# Side-chain replacements in an antibody Fv modeled against a winged helix-turn-helix protein

A phenylalanine, set in a loop between a helical leucine and a proline, marks the site considered here. Helices, strands and a glutamate-rich tail supply the surrounding surface. The target is a winged helix-turn-helix domain-containing protein from Sphaerotilaceae, and the sequence may represent only one domain of it.

Target sequence: MHQEKRTTPEKEAALKALRNEFIGTDAGTQGQRALAALRLFPLTTFELSRCLDVYHPPARIKELRQAGHNIVTLRETVTTEAGVKHSLGKYVLLREAGEERAA

Starting Fv: VH: QVQLKESGPGLVQPSQTLSLTCTVSGFSITSSNFNWVRQATGRGLEWMGGVLFSGLTFYNSALKSRLTITRDTSKSQVFLKMHSLQSEDTATYYCARKSPTSTKNPSERFAWGQGTTVTVSS VL: DIQMTQSPASLSASLGETVTIECRASEDIEIMVAWYQQKPGKSPQLLIYNAKFLATGVPSRFSGSGSGTQYSLKINSLQSEDVASYFCQHIASLYTTFGGGTKLELK

Here is the predicted structure of the unmutated complex.
Amino acid sequence: MHQEKRTTPEKEAALKALRNEFIGTDAGTQGQRALAALRLFPLTTFELSRCLDVYHPPARIKELRQAGHNIVTLRETVTTEAGVKHSLGKYVLLREAGEERAA
Amino acid sequence: QVQLKESGPGLVQPSQTLSLTCTVSGFSITSSNFNWVRQATGRGLEWMGGVLFSGLTFYNSALKSRLTITRDTSKSQVFLKMHSLQSEDTATYYCARKSPTSTKNPSERFAWGQGTTVTVSS
Amino acid sequence: DIQMTQSPASLSASLGETVTIECRASEDIEIMVAWYQQKPGKSPQLLIYNAKFLATGVPSRFSGSGSGTQYSLKINSLQSEDVASYFCQHIASLYTTFGGGTKLELK
């Protein structure tokens, strides 16, 4: 088990509230949930799947990127109790499609 | 178009309860998150707490024992109630919006009210 | 809670100079930083969100940069209307905090 920053109870509750605002299992609705949550916080694939019922997070993120949303994946290396290193990713929404740009 | 306006008593005595109202126009308050932030004169900004579009509330741990945030969606109002006021609670109080809904204008997503000044004095 | 340490607390500069304001987070905030300008007697106004994106109407002489725990606001070619206080804010979680602020004055 690695010691990644855990989802706080408050973040989990907020994500589950968003899940309840966008009921549905289709990819479009999953994308809406993901986008709404990314406006509030960075999200791991685990948070997308377990808290927002986004069943294939990389695919939904790809679709949001194709729609013009600037979403980056930030990587950090964590060390498990056994000393094994692995990479964890988080999705961060930098800019939404259609946001006005400064002149 | 998006506007937030704080209102309150101006002057309050120590040990009393502060009640502030943020009146919102230009959007539905169930589509936004709101925060209360205060600033003592010549000092920095202190986040006090907030309410999510869902109604879930969360508070600065230093204040949460005496702070309650509520809202009335039918009146488009967000409320702050803070008990046991002392002189160090003298500040300008702001409500601020962060919307989870899509907008084309970031300033509407991160909007602030004009602030209301509260003085705690006997 | 994530602490935001802002420096300098005050800054005096001449018109046309370039100034830089720093903000350090106690932990990685993943570029989720906003910068605000607050003119005397007014509420804060958003300058920059997500570390580097200018809010609508903000002059291009303002720029933001940084990653991880270290972030900067830069003002190129300082103008008289830039006299204000500036604040960073992390927006990476519900429990947001502000830097202590920087008061910018003209020499």

All structures and binding effects are computed estimates, untested by experiment. The prefixes H: and L: mark the antibody's heavy and light chains, and unprefixed residues belong to the target. Numbering is sequential along each chain. Each variant is made from and compared with the parent, the best design up to that point.

## 1. H:N105R and L:L94F

H:Asn105 in CDR-H3 grazes Glu100, while L:Leu94 in CDR-L3 rests against Glu10 and Phe41. Should both replacements be made, recognition of the target is predicted to continue essentially unaltered.

H:Arg105 forms a salt bridge with Glu100. L:Phe94 keeps Glu10 but loses Phe41, and L:Glu27 gives up its salt bridge to Lys5. Gains and losses may cancel, although the individual effects are unresolved. The parent is retained.

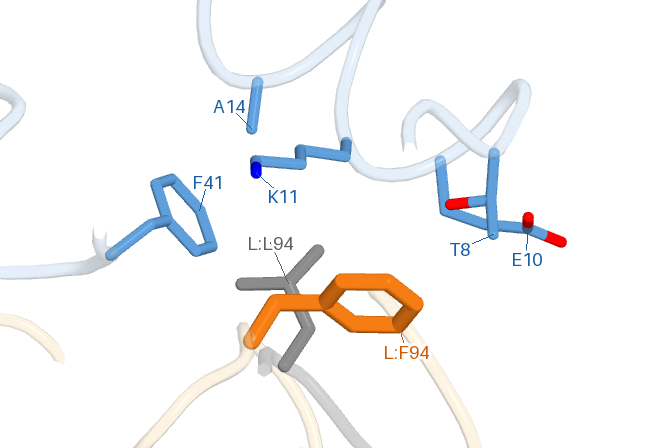
L:L94F beside Glu10, Lys11 and Phe41, with the old side chain in gray, the new one in orange and target residues in blue. Only one of the repeated predictions is pictured each time, with dashes for its possible hydrogen bonds; the text follows the consensus of the predictions, so the two can differ.

## 2. L:Y49H and L:Y95I

The framework residue L:Tyr49 hydrogen-bonds to Arg95 and Glu99. L:Tyr95 in CDR-L3 lies against Glu10 and hydrogen-bonds to it. With these replacements, predicted binding weakens.

The variant cannot be placed reliably on the target, so its contacts are unknown. Histidine has a shorter reach than tyrosine, and isoleucine has no polar side-chain group. Lost hydrogen bonds are thus a plausible cause, but either position could be responsible. Both tyrosines stay.

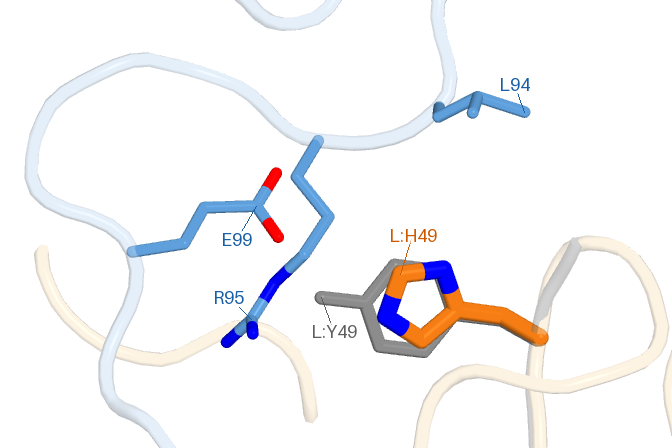
L:Y49H near Leu94, Arg95 and Glu99, with the variant overlaid on the parent's pose.

## 3. H:R109L

H:Arg109 in CDR-H3 forms salt bridges with Glu96 and Glu99, and also lies near the like-charged Arg39. The H:R109L variant's modeled grip on the target is far looser than before.

No dependable binding geometry emerges. Leucine removes any repulsion from Arg39 but offers the acidic tail no countercharge, which is probably the greater cost. The replacement is discarded.

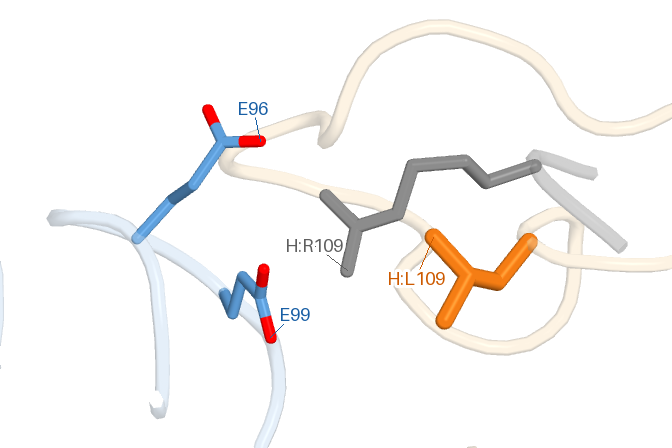
H:R109L near Glu96 and Glu99, with the variant superposed on the parent's pose.

## 4. H:S107L

H:Ser107 in CDR-H3 makes no persistent contact with the target. Should H:S107L be made, recognition of the target is expected to improve.

The leucine also stays clear of the target, although L:Ile31 gains contact with Leu74. An indirect effect on loop conformation is possible, but the local contacts do not explain the result. This variant becomes the parent.

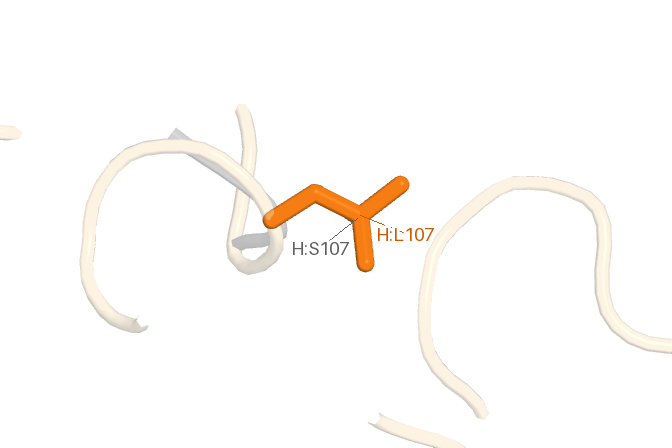
H:S107L, with no target residue near enough to be drawn.

## 5. H:R109W

In the new parent, H:Arg109 still pairs with Glu96 and Glu99. With H:R109W, predicted binding weakens sharply.

The model again finds no trustworthy placement. Tryptophan is large and can donate a hydrogen bond, yet it fares as poorly as leucine. Both lack a positive charge, suggesting that bulk cannot substitute for ion pairing here. The arginine is kept.

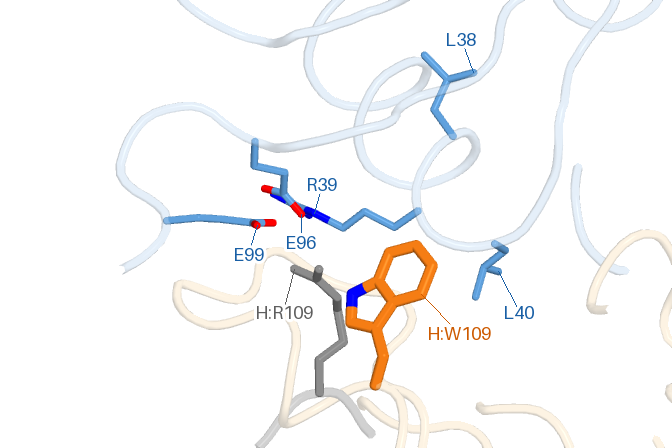
H:R109W near Arg39, Glu96 and Glu99, with the variant overlaid on the parent's pose.

## 6. L:I31L

L:Ile31 in CDR-L1 sits against the strand residues Leu74 and Leu94. The L:I31L variant's computed grip on the target is tighter than before.

Leucine touches the same partners, so the contacts alone do not account for the gain. Moving the branch point one carbon away from the backbone may let the side chain fit this nonpolar surface more comfortably. The replacement is carried forward.

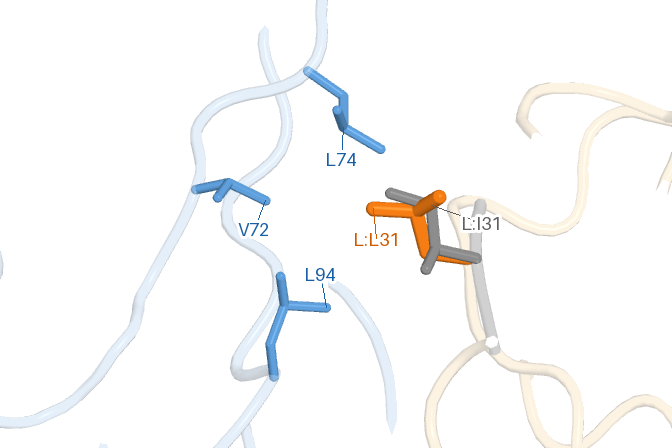
L:I31L beside Val72, Leu74 and Leu94.

## 7. H:L56F

H:Leu56 in CDR-H2 makes only glancing contact with the helical Ala13. Should H:L56F be made, recognition of the target is predicted to remain much the same.

The ring settles against Glu10 and Ala13. A charged glutamate and a small alanine may offer too little nonpolar surface to reward the extra bulk. The parent is unchanged.

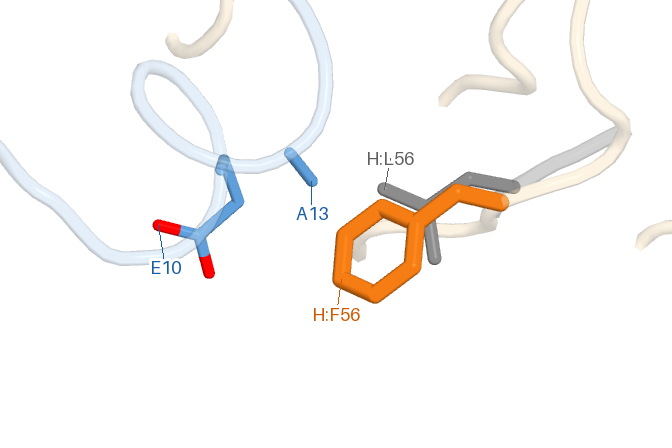
H:L56F beside Glu10 and Ala13.

## 8. H:L56T and H:S99L

H:Leu56 lightly brushes Ala13, and H:Ser99 in CDR-H3 does the same to Arg39. With this pair, modeled binding weakens greatly.

The Fv shifts on the target. H:Thr56 meets Glu10, whereas H:Leu99 has no lasting partner. H:Pro100 loses its backbone hydrogen bond to Arg39 and its contact with Leu40, and H:Phe53 exchanges Ala17 for Ala14. H:Asn33 gains a hydrogen bond to the Leu40 backbone and H:Leu52 reaches Phe41, apparently without compensating. A bulkier residue at H:99 might disturb CDR-H3, but the threonine could equally contribute. Neither replacement is kept.

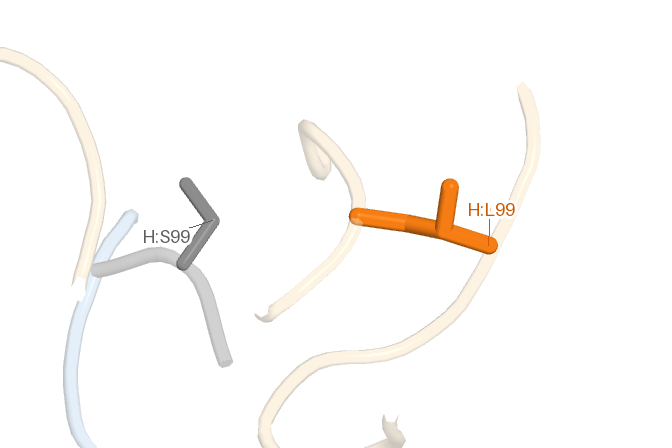
H:S99L, with the parent overlaid on the new pose and no target residue close enough to show.

## 9. L:N50G

L:Asn50 in CDR-L2 hydrogen-bonds to the backbone of Leu93 and Leu94 and lies against Leu94. The L:N50G variant's predicted grip on the target is looser than before.

Glycine retains only marginal contact with Leu94. L:Tyr49 moves against Arg95, but H:Phe53 loses Ala17, H:Pro100 loses Leu40, and H:Lys98 no longer hydrogen-bonds to the Leu40 backbone. An amide suits the exposed backbone of a strand, and its removal probably loosens an anchor for the wider interface. The asparagine stays.

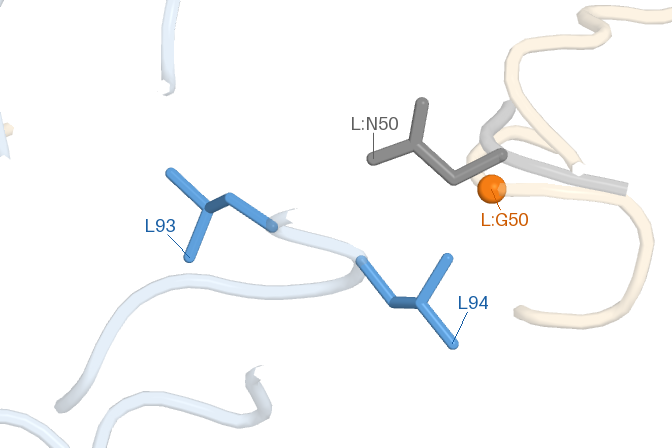
L:N50G beside Leu93 and Leu94.

## 10. L:D28L

L:Asp28 in CDR-L1 lies near the like-charged Glu76 in the starting model, but has no consistent partner in the parent. Should L:D28L be made, recognition of the target is expected to continue largely unaltered.

Leucine only skims His2 and Glu76. The position seems too peripheral for either charge removal or added nonpolar surface to matter. The parent stands.

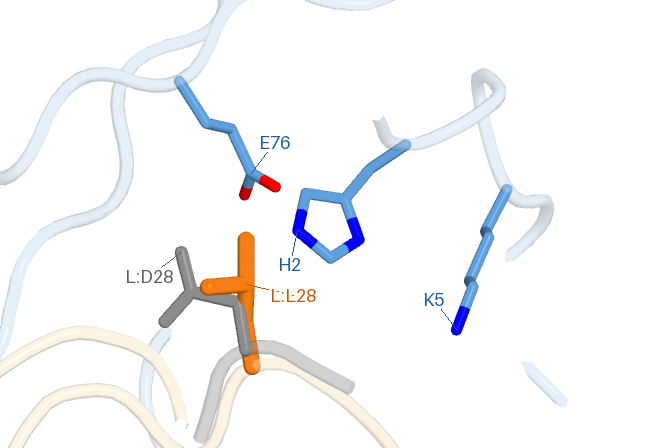
L:D28L near His2, Lys5 and Glu76.

## 11. H:T101S

H:Thr101 in CDR-H3 is in faint contact with Arg39. With H:T101S, predicted binding holds steady.

Serine preserves the hydroxyl and the same slight contact, so the threonine methyl group probably contributes little. The replacement is not adopted.

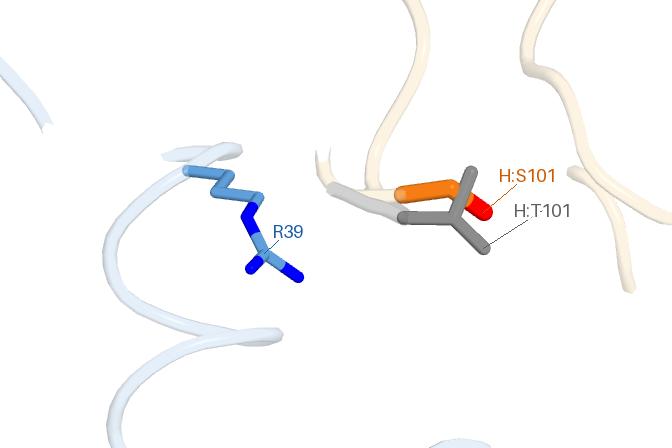
H:T101S beside Arg39.

## 12. L:L54I

L:Leu54 in CDR-L2 rests on Ala102, near the target's C-terminus. The L:L54I variant's computed grip on the target is no tighter or looser than before.

Isoleucine maintains the contact. A small residue on a possibly mobile tail may discriminate poorly between the isomers. The parent keeps its leucine.

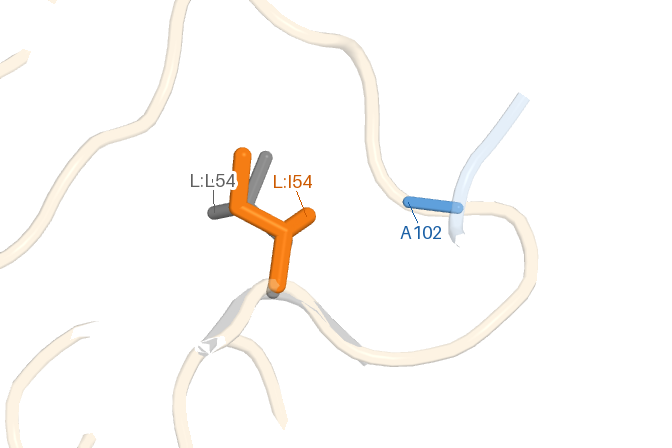
L:L54I beside Ala102.

## 13. L:S93A

L:Ser93 in CDR-L3 just reaches Phe41. Should L:S93A be made, recognition of the target is predicted to improve.

Alanine nestles against Leu40 and Phe41, and the neighboring L:Leu94 gains Lys11. Meanwhile, H:Lys98 loses its hydrogen bond to the Leu40 backbone, and L:Met32 loses contact with Val92. Removing the hydroxyl likely allows a closer approach to the nonpolar patch without the cost of burying a polar group. This variant becomes the parent.

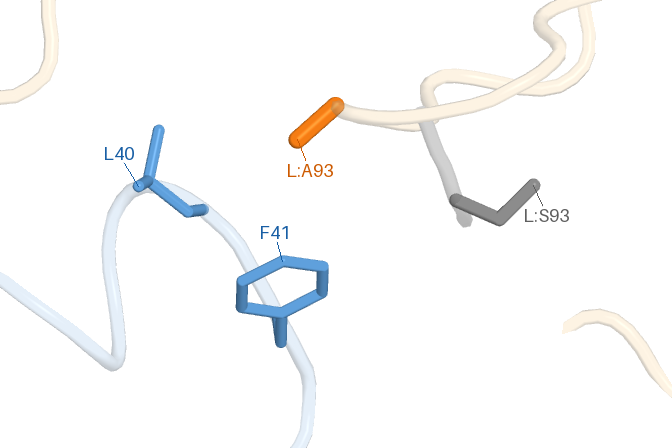
L:S93A beside Leu40 and Phe41, with the parent superposed on the new pose.

## 14. H:F53G

H:Phe53 in CDR-H2 covers the helical residues Ala17, Leu18 and Leu40. With H:F53G, modeled binding stays about level.

Glycine makes no sustained contact. In addition, H:Arg109 loses its salt bridge to Glu96, L:Tyr49 no longer lies against Glu99, and L:Asn50 loses its hydrogen bond to the Leu93 backbone. The contacts do not explain this tolerance, which cautions against equating a well-seated ring with an essential one. The parent is retained.

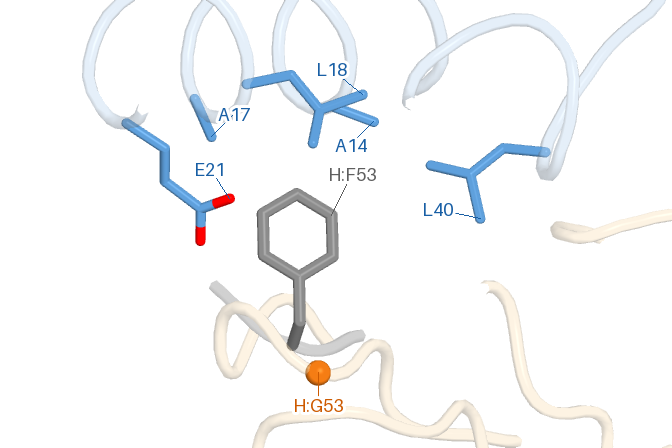
H:F53G near Ala17, Leu18, Glu21 and Leu40.

## 15. L:E30L and L:M32L

In CDR-L1, L:Glu30 lies against Pro42, Leu74 and Lys90, forming a salt bridge with the lysine while sitting near the like-charged Glu76. L:Met32 contacts Pro42. The double variant's predicted grip on the target is tighter than before.

Each leucine keeps its predecessor's packing partners and adds Val92. The Lys90 salt bridge disappears, as do the H:Arg109 salt bridge to Glu96, the H:Asn105 contact with Glu100 and the L:Asn50 hydrogen bond to the Leu93 backbone. Fuller nonpolar coverage and relief of repulsion from Glu76 plausibly outweigh these losses, although neither replacement can be credited alone. Both are kept.

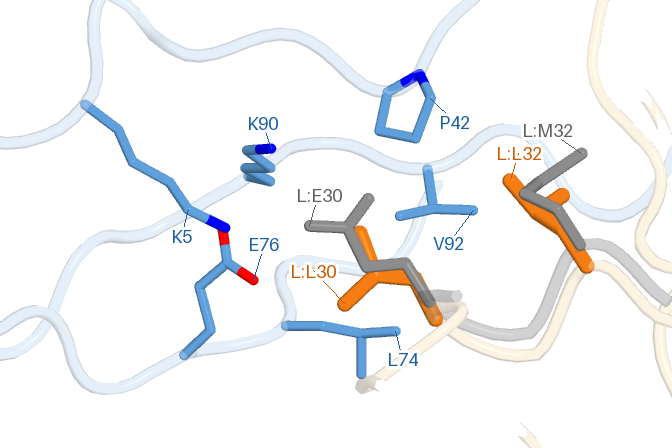
L:E30L and L:M32L near Pro42, Leu74, Glu76, Lys90 and Val92.

## Final design and preferences of the site

Variant 15 is the best design overall, combining H:S107L, L:E30L, L:I31L, L:M32L and L:S93A. Its interface is modeled with confidence, and its predicted binding is far better than that of the starting Fv.

Final Fv: VH: QVQLKESGPGLVQPSQTLSLTCTVSGFSITSSNFNWVRQATGRGLEWMGGVLFSGLTFYNSALKSRLTITRDTSKSQVFLKMHSLQSEDTATYYCARKSPTSTKNPLERFAWGQGTTVTVSS VL: DIQMTQSPASLSASLGETVTIECRASEDILLLVAWYQQKPGKSPQLLIYNAKFLATGVPSRFSGSGSGTQYSLKINSLQSEDVASYFCQHIAALYTTFGGGTKLELK

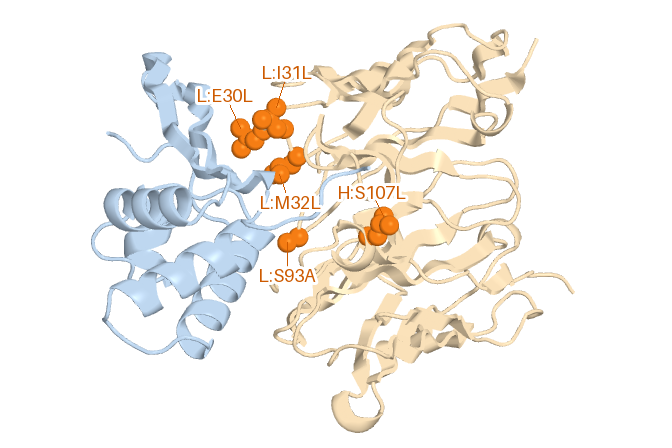
The final complex, with the target in pale blue, the Fv in pale orange and side chains that differ from the start as orange spheres.

The predictions favor nonpolar side chains on the central surface. Leucines at L:30, L:31 and L:32 together cover Pro42, Leu74, Val92 and Leu94, while a small alanine at L:93 suits Leu40 and Phe41. Leucine is also favored at H:107, for reasons the interface does not reveal.

Around this surface, the predictions favor specific polar partners: arginine at H:109, which pairs with Glu99 in the final model, and asparagine at L:50 for the Leu94 backbone. The tyrosines at L:49 and L:95, which hydrogen-bond to Arg95, Glu99 and Glu10, are supported only as a pair.

The replacements tested at L:28, L:54 and H:101 change predicted binding little, as do H:L56F and H:F53G. The models argue against uncharged hydrophobic residues at H:109, glycine at L:50, and the combinations of L:Y49H with L:Y95I and H:L56T with H:S99L.